# Tuning a helical minibinder against a YceI-like protein

Let's begin with a proline. It sits in a loop of our target, a lipid/polyisoprenoid-binding YceI-like domain-containing protein from Lewinellaceae, and offers its nonpolar ring to a 63-residue minibinder.

Here is the target: MRTLVFCLSFCLSAAFFSCENEYENVVPTIEDQEISFTVDGQSVSFKALPDAQTGPGAIEYDGDQPSTNRLSVARADATGNTTINITANNLPLAKTDNGLDYVGQTTTPATIVIRSTEMSGSIYCPHVEASDVMTYEGQISFEKIAADGTLKGTFSSGKRRDGNPKLEAGVIDVKLSVTER

And here is the starting binder: MTLEEAKKELKEFVDLIKKGEMTDEKRKELYQLAKDVKKKADNGDPEAKSLFINVRLWIAFYS

The two are predicted to dock like this:
């Protein structure tokens, strides 16, 4: 029985997700999942997903309590030393036969968190600082989350108070687990 | 610690995350797990590198 493995694919607490297509009978398509953006004039891409069955990306949906709708997704660079997490709460979504459609404006406030074991002096934090975490307040825009969990959208951040560069021209193309409550 | 022990520890952290039961103390332990696995990954074990990335992803996802 592989039910437990599918449960491990979903992230539940601060974020949730599903996975577990560990090559039972179908190899996933070659669609590369990616989170990319520009920071301080440099393009950055997070494509590393070492185990599609533990892929940390989830949307929690509740049609009766839409203020509890929550998106969270995390990706890593090829080394695992730098990660990005994008979260958004209170997503105005409506269930359709084709997935979860965005209702009204297609933009929601989002928090972007970059963690790095090499943060000090990096492109995110060119000044020497003691933190391994950079938090950005911004927004995410998309039209829908498809029935298979695919989210394609854009994001960006606002200006940081500390003067370090903001995130610009963000593009997200990921596959999320979908949890309906 | 062995790689198998590290995999088991990550699974236990994932269960705590799913239950909403992570504490600041458990968060510190998860960061320590990442450091321990990184040592093995830096020694060239490709399975340890994959595990390290997965530990880092769960840290990012939880935060």
């Amino acid at each position: 029985m592989r039910t437990l493995v599918f449960c491990l694919s979903f992230c539940l607490s601060a974020a949730f997700f599903s996975c577990e297509n560990e090559y039972e009978n179908v190899v996933p398509t070659i669609e590369d999942q990616e989170i990319s953006f520009t920071v301080d004039g440099q393009s950055v891409s997070f494509k590393a997903l070492p185990d599609a069955q533990t892929g940390p990306g989830a949307i929690e949906y509740d049609g009766d309590q839409p203020s509890t709708n929550r998106l969270s997704v995390a990706r890593a660079d090829a080394t695992g030393n730098t990660t990005i997490n994008i979260t958004a709460n209170n997503l105005p979504l409506a269930k359709t036969d084709n997935g979860l459609d965005y209702v009204g404006q297609t933009t929601t406030p989002a928090t972007i968190v970059i963690r790095s074991t090499e943060m000090s002096g990096s492109i995110y934090c060119p000044h020497v600082e003691a933190s391994d975490v950079m938090t950005y307040e911004g927004q995410i825009s998309f039209e829908k989350i498809a029935a298979d969990g695919t989210l394609k959208g854009t994001f960006s951040s606002g200006k940081r108070r500390d003067g370090n560069p903001k995130l610009e021209a963000g593009v997200i193309d990921v596959k999320l687990s979908v949890t309906e409550r | 610690m062995t790689l198998e022990e590290a995999k088991k520890e990550l699974k236990e952290f994932v269960d705590l995350i799913k239950k909403g039961e992570m504490t600041d103390e458990k968060r510190k332990e998860l960061y320590q797990l990442a450091k321990d696995v990184k040592k093995k990954a830096d020694n060239g074990d490709p399975e340890a590198k994959s595990l390290f990335i997965n530990v880092r992803l769960w840290i990012a996802f939880y935060s």

Nothing here is measured in a lab: every structure and every outcome comes from computer prediction.

That proline is target P56, and the binder's third helix meets it with L57 and F61. Along that helix, F52 and R56 reach target G80, I53 meets target P50, and A60 rests against target T83. Binder Y31 and S63 hydrogen-bond to target R115.

Each step mutates the baseline, our best design so far. Mutations are always in the binder.

## 1. K18E

Judged against the baseline, K18E is predicted to diminish binding. Neither residue keeps a steady hold on the target from this spot in helix 1. Elsewhere, binder F61 gains target A58, but binder Y31, F52 and A60 lose their partners. The charge reversal may act indirectly. We keep K18.

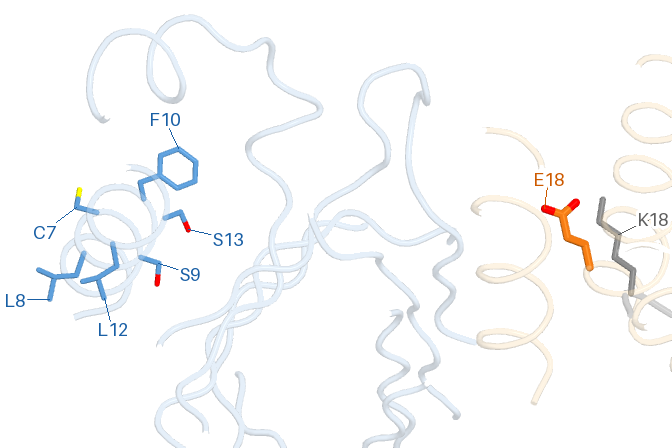
K18E with target residues including F10, L12 and S13; the old side chain is gray, the new one orange and the target blue. Here and below, any dashes link polar atoms that lie close in one sampled model; the text counts only contacts that most of the models share.

## 2. I59R

In the I59R variant, the modelled interaction is greatly weakened. The isoleucine, in helix 3, only grazes target R115, and with arginine the binder has no reliable placement. Charge repulsion is possible, but so is losing a hydrophobic side chain that supports the fold. I59 stays.

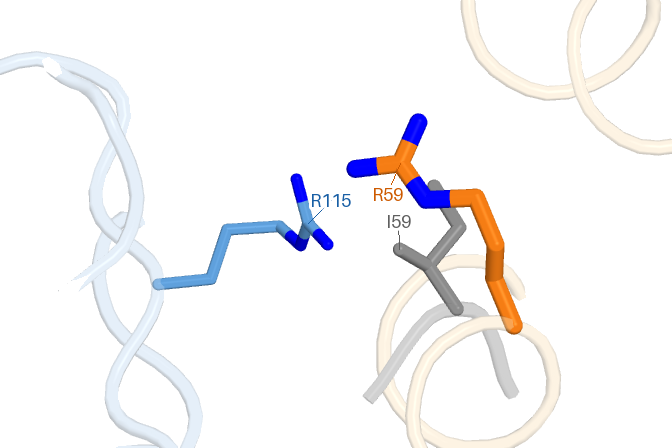
I59R with target R115.

## 3. A60V

The A60V variant should bind far less tightly than the baseline, by prediction. Alanine's methyl lies against T83, on a target strand. With valine, the model cannot settle on a complex, suggesting there is no room for a branch. We keep alanine.

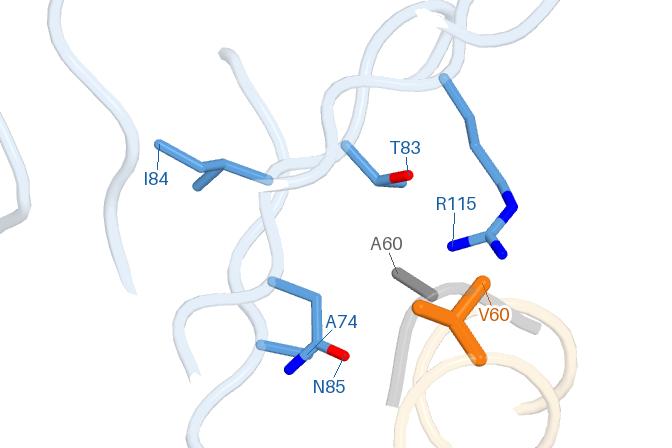
A60V with target A74, T83 and N85.

## 4. A60Q

With A60Q, predicted affinity falls far below the baseline's. Glutamine is flexible and polar, yet alanine's fit against target T83 again gives way to an uncertain placement. Size looks like the shared problem, and we discard the mutation.

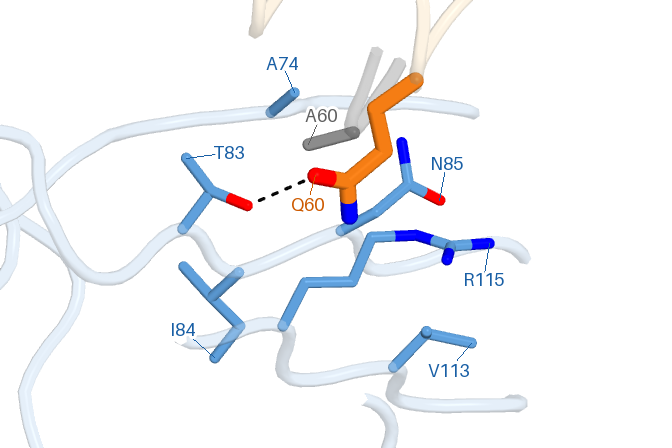
A60Q with target T83, N85 and V113.

## 5. G20L and L57D

For the G20L and L57D variant, we'd expect weaker binding than the baseline's. Binder L57 lies against target P50, P56, A74, R75 and A76. Aspartate abandons that patch and hydrogen-bonds to target S177 in a different binding arrangement. The new loop leucine, where glycine had no steady contact, brushes target I30 and E31.

Burying a charge on that patch is probably costly, but losing a flexible glycine could hurt too. Neither mutation is kept.

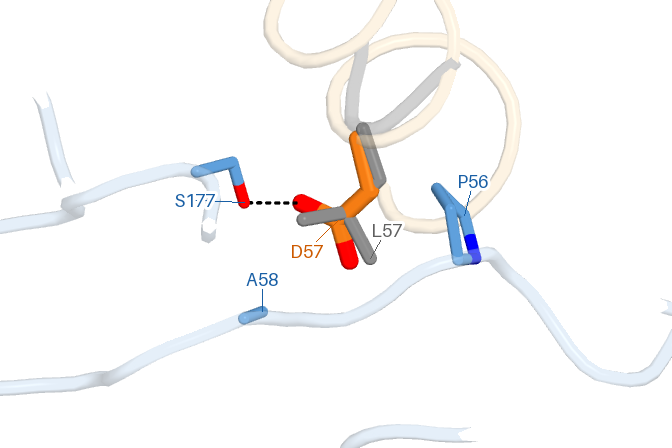
L57D with target P56, A58 and S177, the old binder laid onto the new pose.

## 6. F52A and L57Q

Together, F52A and L57Q leave predicted affinity about where it was. Alanine gives up the ring's contact with target G80. Glutamine stays against target P56, R75 and A76, adding a hydrogen bond to the A76 backbone. The binder shifts, and its Y31 and S63 release target R115.

So a neutral polar group can apparently fit at binder position 57, though gains and losses may be cancelling. The baseline stands.

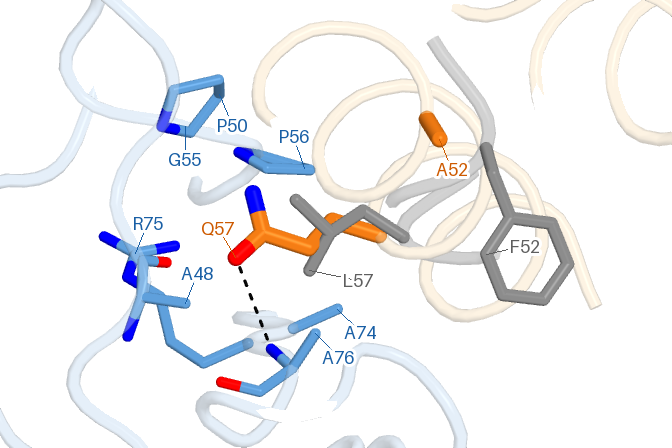
L57Q and F52A with target P56, R75 and A76.

## 7. R27Q

Compared with the baseline, R27Q confers improved binding in the model. This helix 2 position has no lasting target contact before or after, so contacts don't explain the gain. Removing a positive charge might ease the approach to target R115, but that is conjecture. We carry Q27 forward.

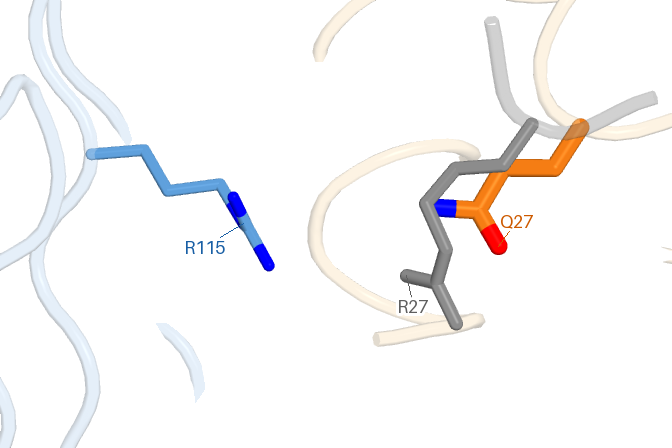
R27Q with target R115.

## 8. P46E

In the P46E variant, the predicted interaction is strengthened. Neither side chain engages the target. The position is early in helix 3, where glutamate can complement the helix dipole, so the benefit may arise within the binder. E46 joins the baseline.

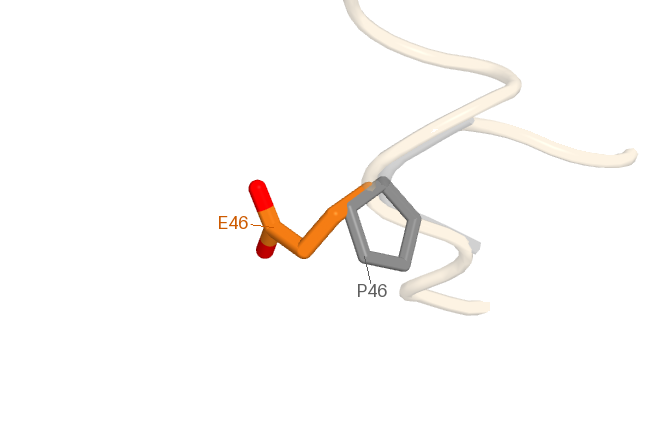
P46E, with no target residue close enough to draw.

## 9. I59Q

The I59Q variant is expected to bind much less tightly than the baseline. Isoleucine's light touch on target R115 is replaced by a complex the model cannot place with confidence. Glutamine is uncharged, so repulsion cannot explain both mutations here. More likely, the binder needs hydrophobic bulk at this position. We keep I59.

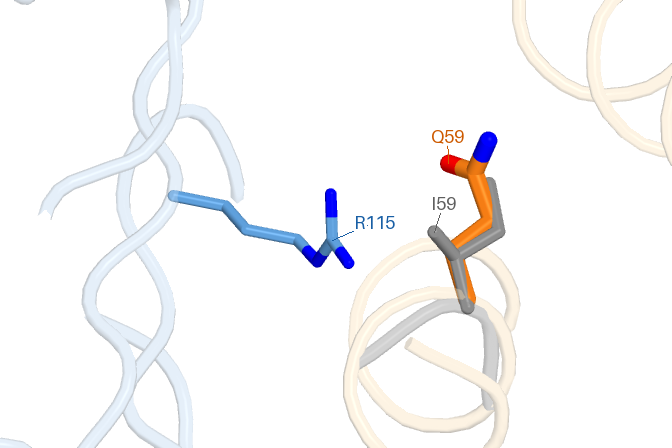
I59Q with target R115, the variant laid onto the earlier design's pose.

## 10. S63F

With S63F, computed affinity drops below the baseline's. The binder's terminal serine hydrogen-bonds to target R115, whereas phenylalanine simply leans against it. An aromatic ring can pair well with arginine, but here it seems a poor trade for the hydroxyl. S63 stays.

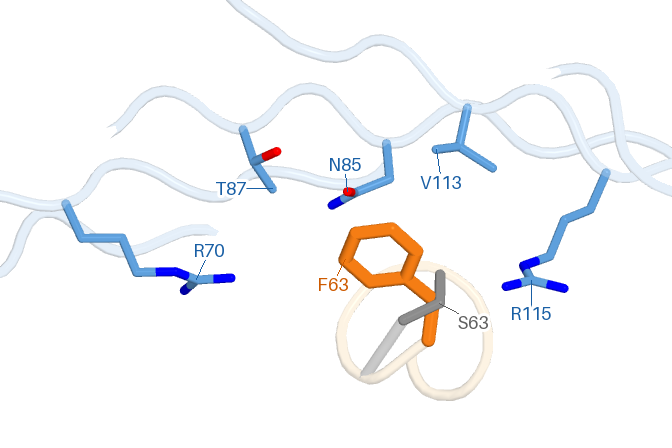
S63F with target R70, N85 and R115.

## 11. S50K and N54S

For S50K with N54S, we'd expect binding on par with the baseline's. Both lie in helix 3. Serine 50 skims target P50 and D51, while lysine finds no steady partner, even in that aspartate. Binder N54 hydrogen-bonds to target D51, which its replacement only brushes.

Binder Y31 regains its bond to target R115, perhaps compensating. We adopt neither mutation.

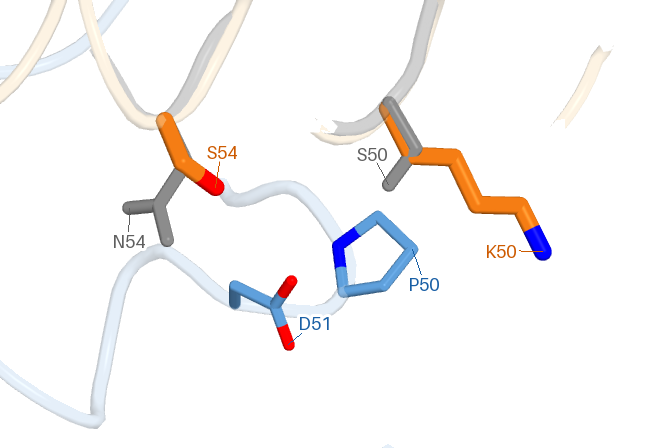
N54S and S50K with target P50 and D51.

## 12. N54E

N54E brings no real departure from the baseline's predicted affinity. Glutamate gives up the hydrogen bond to target D51 and lies against target L49, presumably using its nonpolar stem. As in the previous step, that bond looks dispensable. The baseline is unchanged.

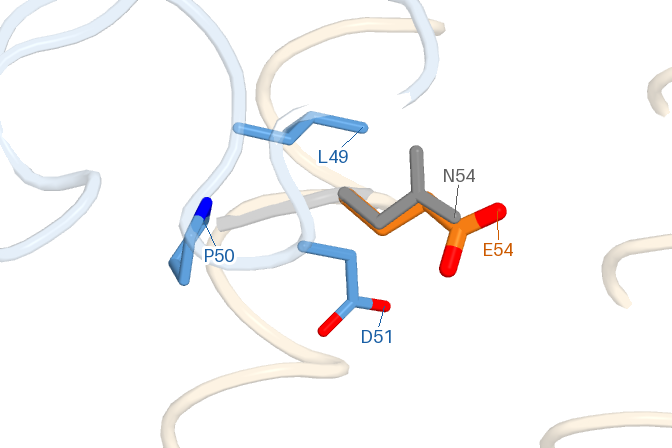
N54E with target L49, P50 and D51.

## 13. S63W

Set against the baseline, S63W confers diminished binding in the prediction. Serine's hydrogen bond to target R115 disappears, and tryptophan hardly reaches that residue. Taken with phenylalanine, this suggests the binder's end suits a small polar group better than a large ring. We keep serine.

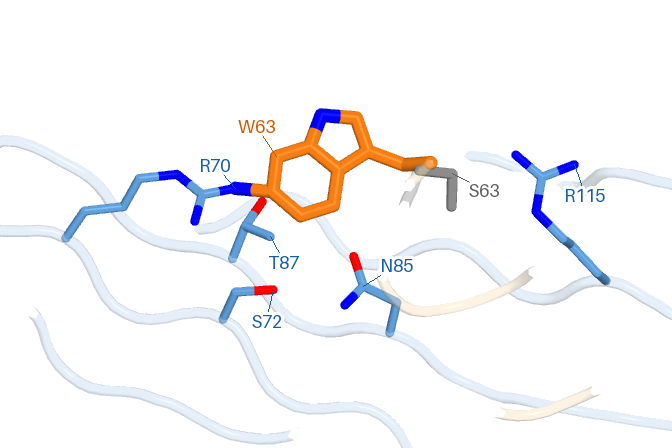
S63W with target R70, T87 and R115.

## 14. F52H

In the F52H variant, the computed interaction is weakened. Phenylalanine covers target G80, whose lack of a side chain leaves a flat surface. Histidine instead hydrogen-bonds to the backbone of target T79, and binder R56 loses its bond to the backbone of target N81.

Since F52A is tolerated alongside L57Q, the trouble may be histidine's polar ring disturbing this loop contact, more than the loss of phenylalanine. F52 stays.

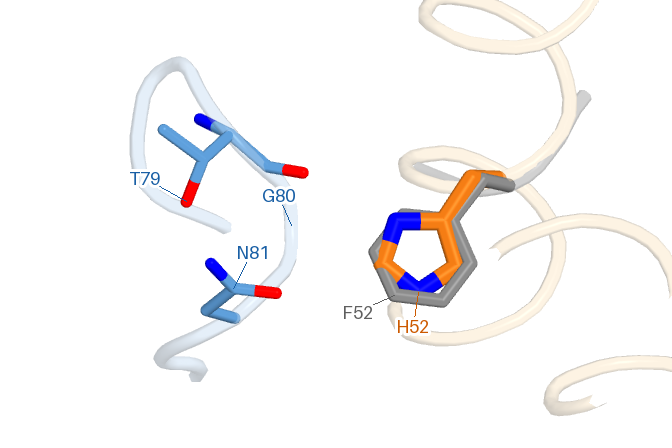
F52H with target T79, G80 and N81.

## 15. A60H

The A60H variant should bind far less tightly than the baseline, according to the model. With a ring replacing the methyl against target T83, no dependable complex emerges. Branched, flexible and aromatic replacements all fare alike, which points to a very tight space. We keep A60.

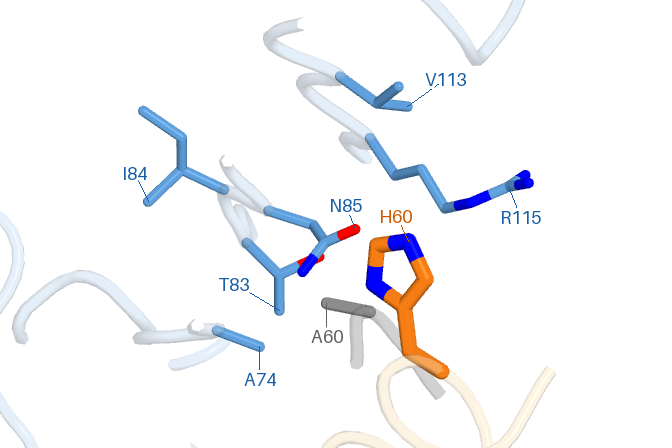
A60H with target A74, T83 and N85.

## 16. R56Q and L57A

With R56Q and L57A together, predicted affinity improves over the baseline. Glutamine keeps arginine's contact and backbone hydrogen bond with target G80, but not the bond to N81. Alanine retains target P56 and R75 while giving up L49 and A76.

Around them, binder I53 trades target T79 for A78, binder F61 gains target A74, and binder N54 releases target D51. Smaller side chains may let the helix settle more snugly, though we cannot credit either mutation alone. We keep both.

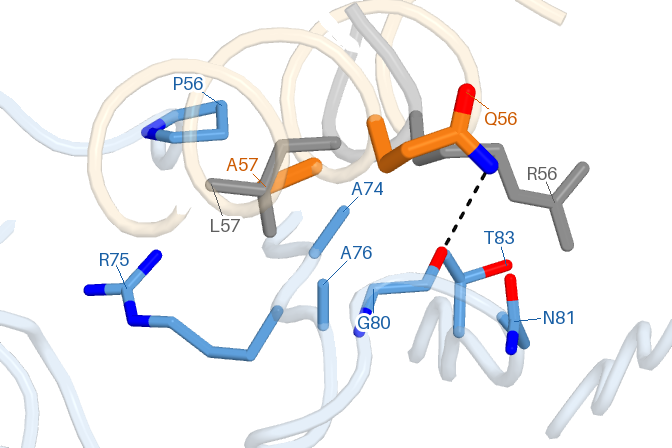
L57A and R56Q with target P56, R75, G80 and N81.

## What this target wants

Our best design carries R27Q, P46E, R56Q and L57A. It is predicted to bind far better than the start, with a confidently modelled interface.

Here is its sequence: MTLEEAKKELKEFVDLIKKGEMTDEKQKELYQLAKDVKKKADNGDEEAKSLFINVQAWIAFYS

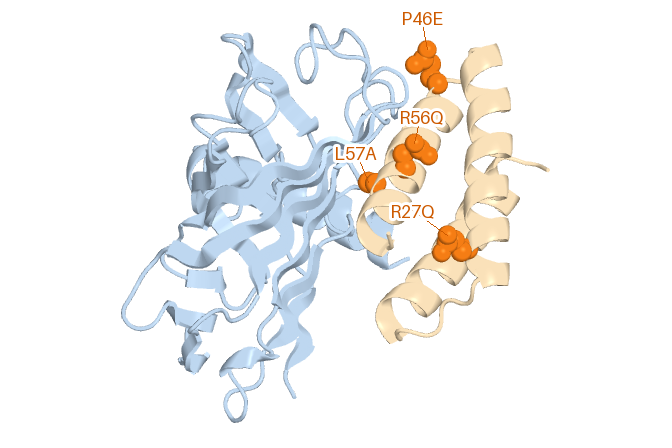
The whole final complex, with the target pale blue, the binder pale orange and side chains that differ from the start as orange spheres.

The predictions favor a largely nonpolar face on helix 3. Binder A57, W58 and F61 gather around target P56, and F61 extends over target G57, A58 and S72 through A74. Binder I53 meets target L49, A76 and A78. We never mutate I53, W58 or F61, so their roles rest on modelled contacts alone.

At the target's G80 loop, the favored design offers phenylalanine at binder position 52 and a backbone hydrogen bond from glutamine at 56, paired with alanine at 57. The strongest preferences are for tiny alanine at 60, against target T83, and hydrophobic isoleucine at 59. Position 54 is more forgiving, and away from the interface, Q27 and E46 each help.

Finally, the predictions argue against enlarging binder position 60, making 59 polar, or placing a large ring at 63, histidine at 52 or glutamate at 18. Aspartate at 57 is also suspect, although we see it only alongside another mutation.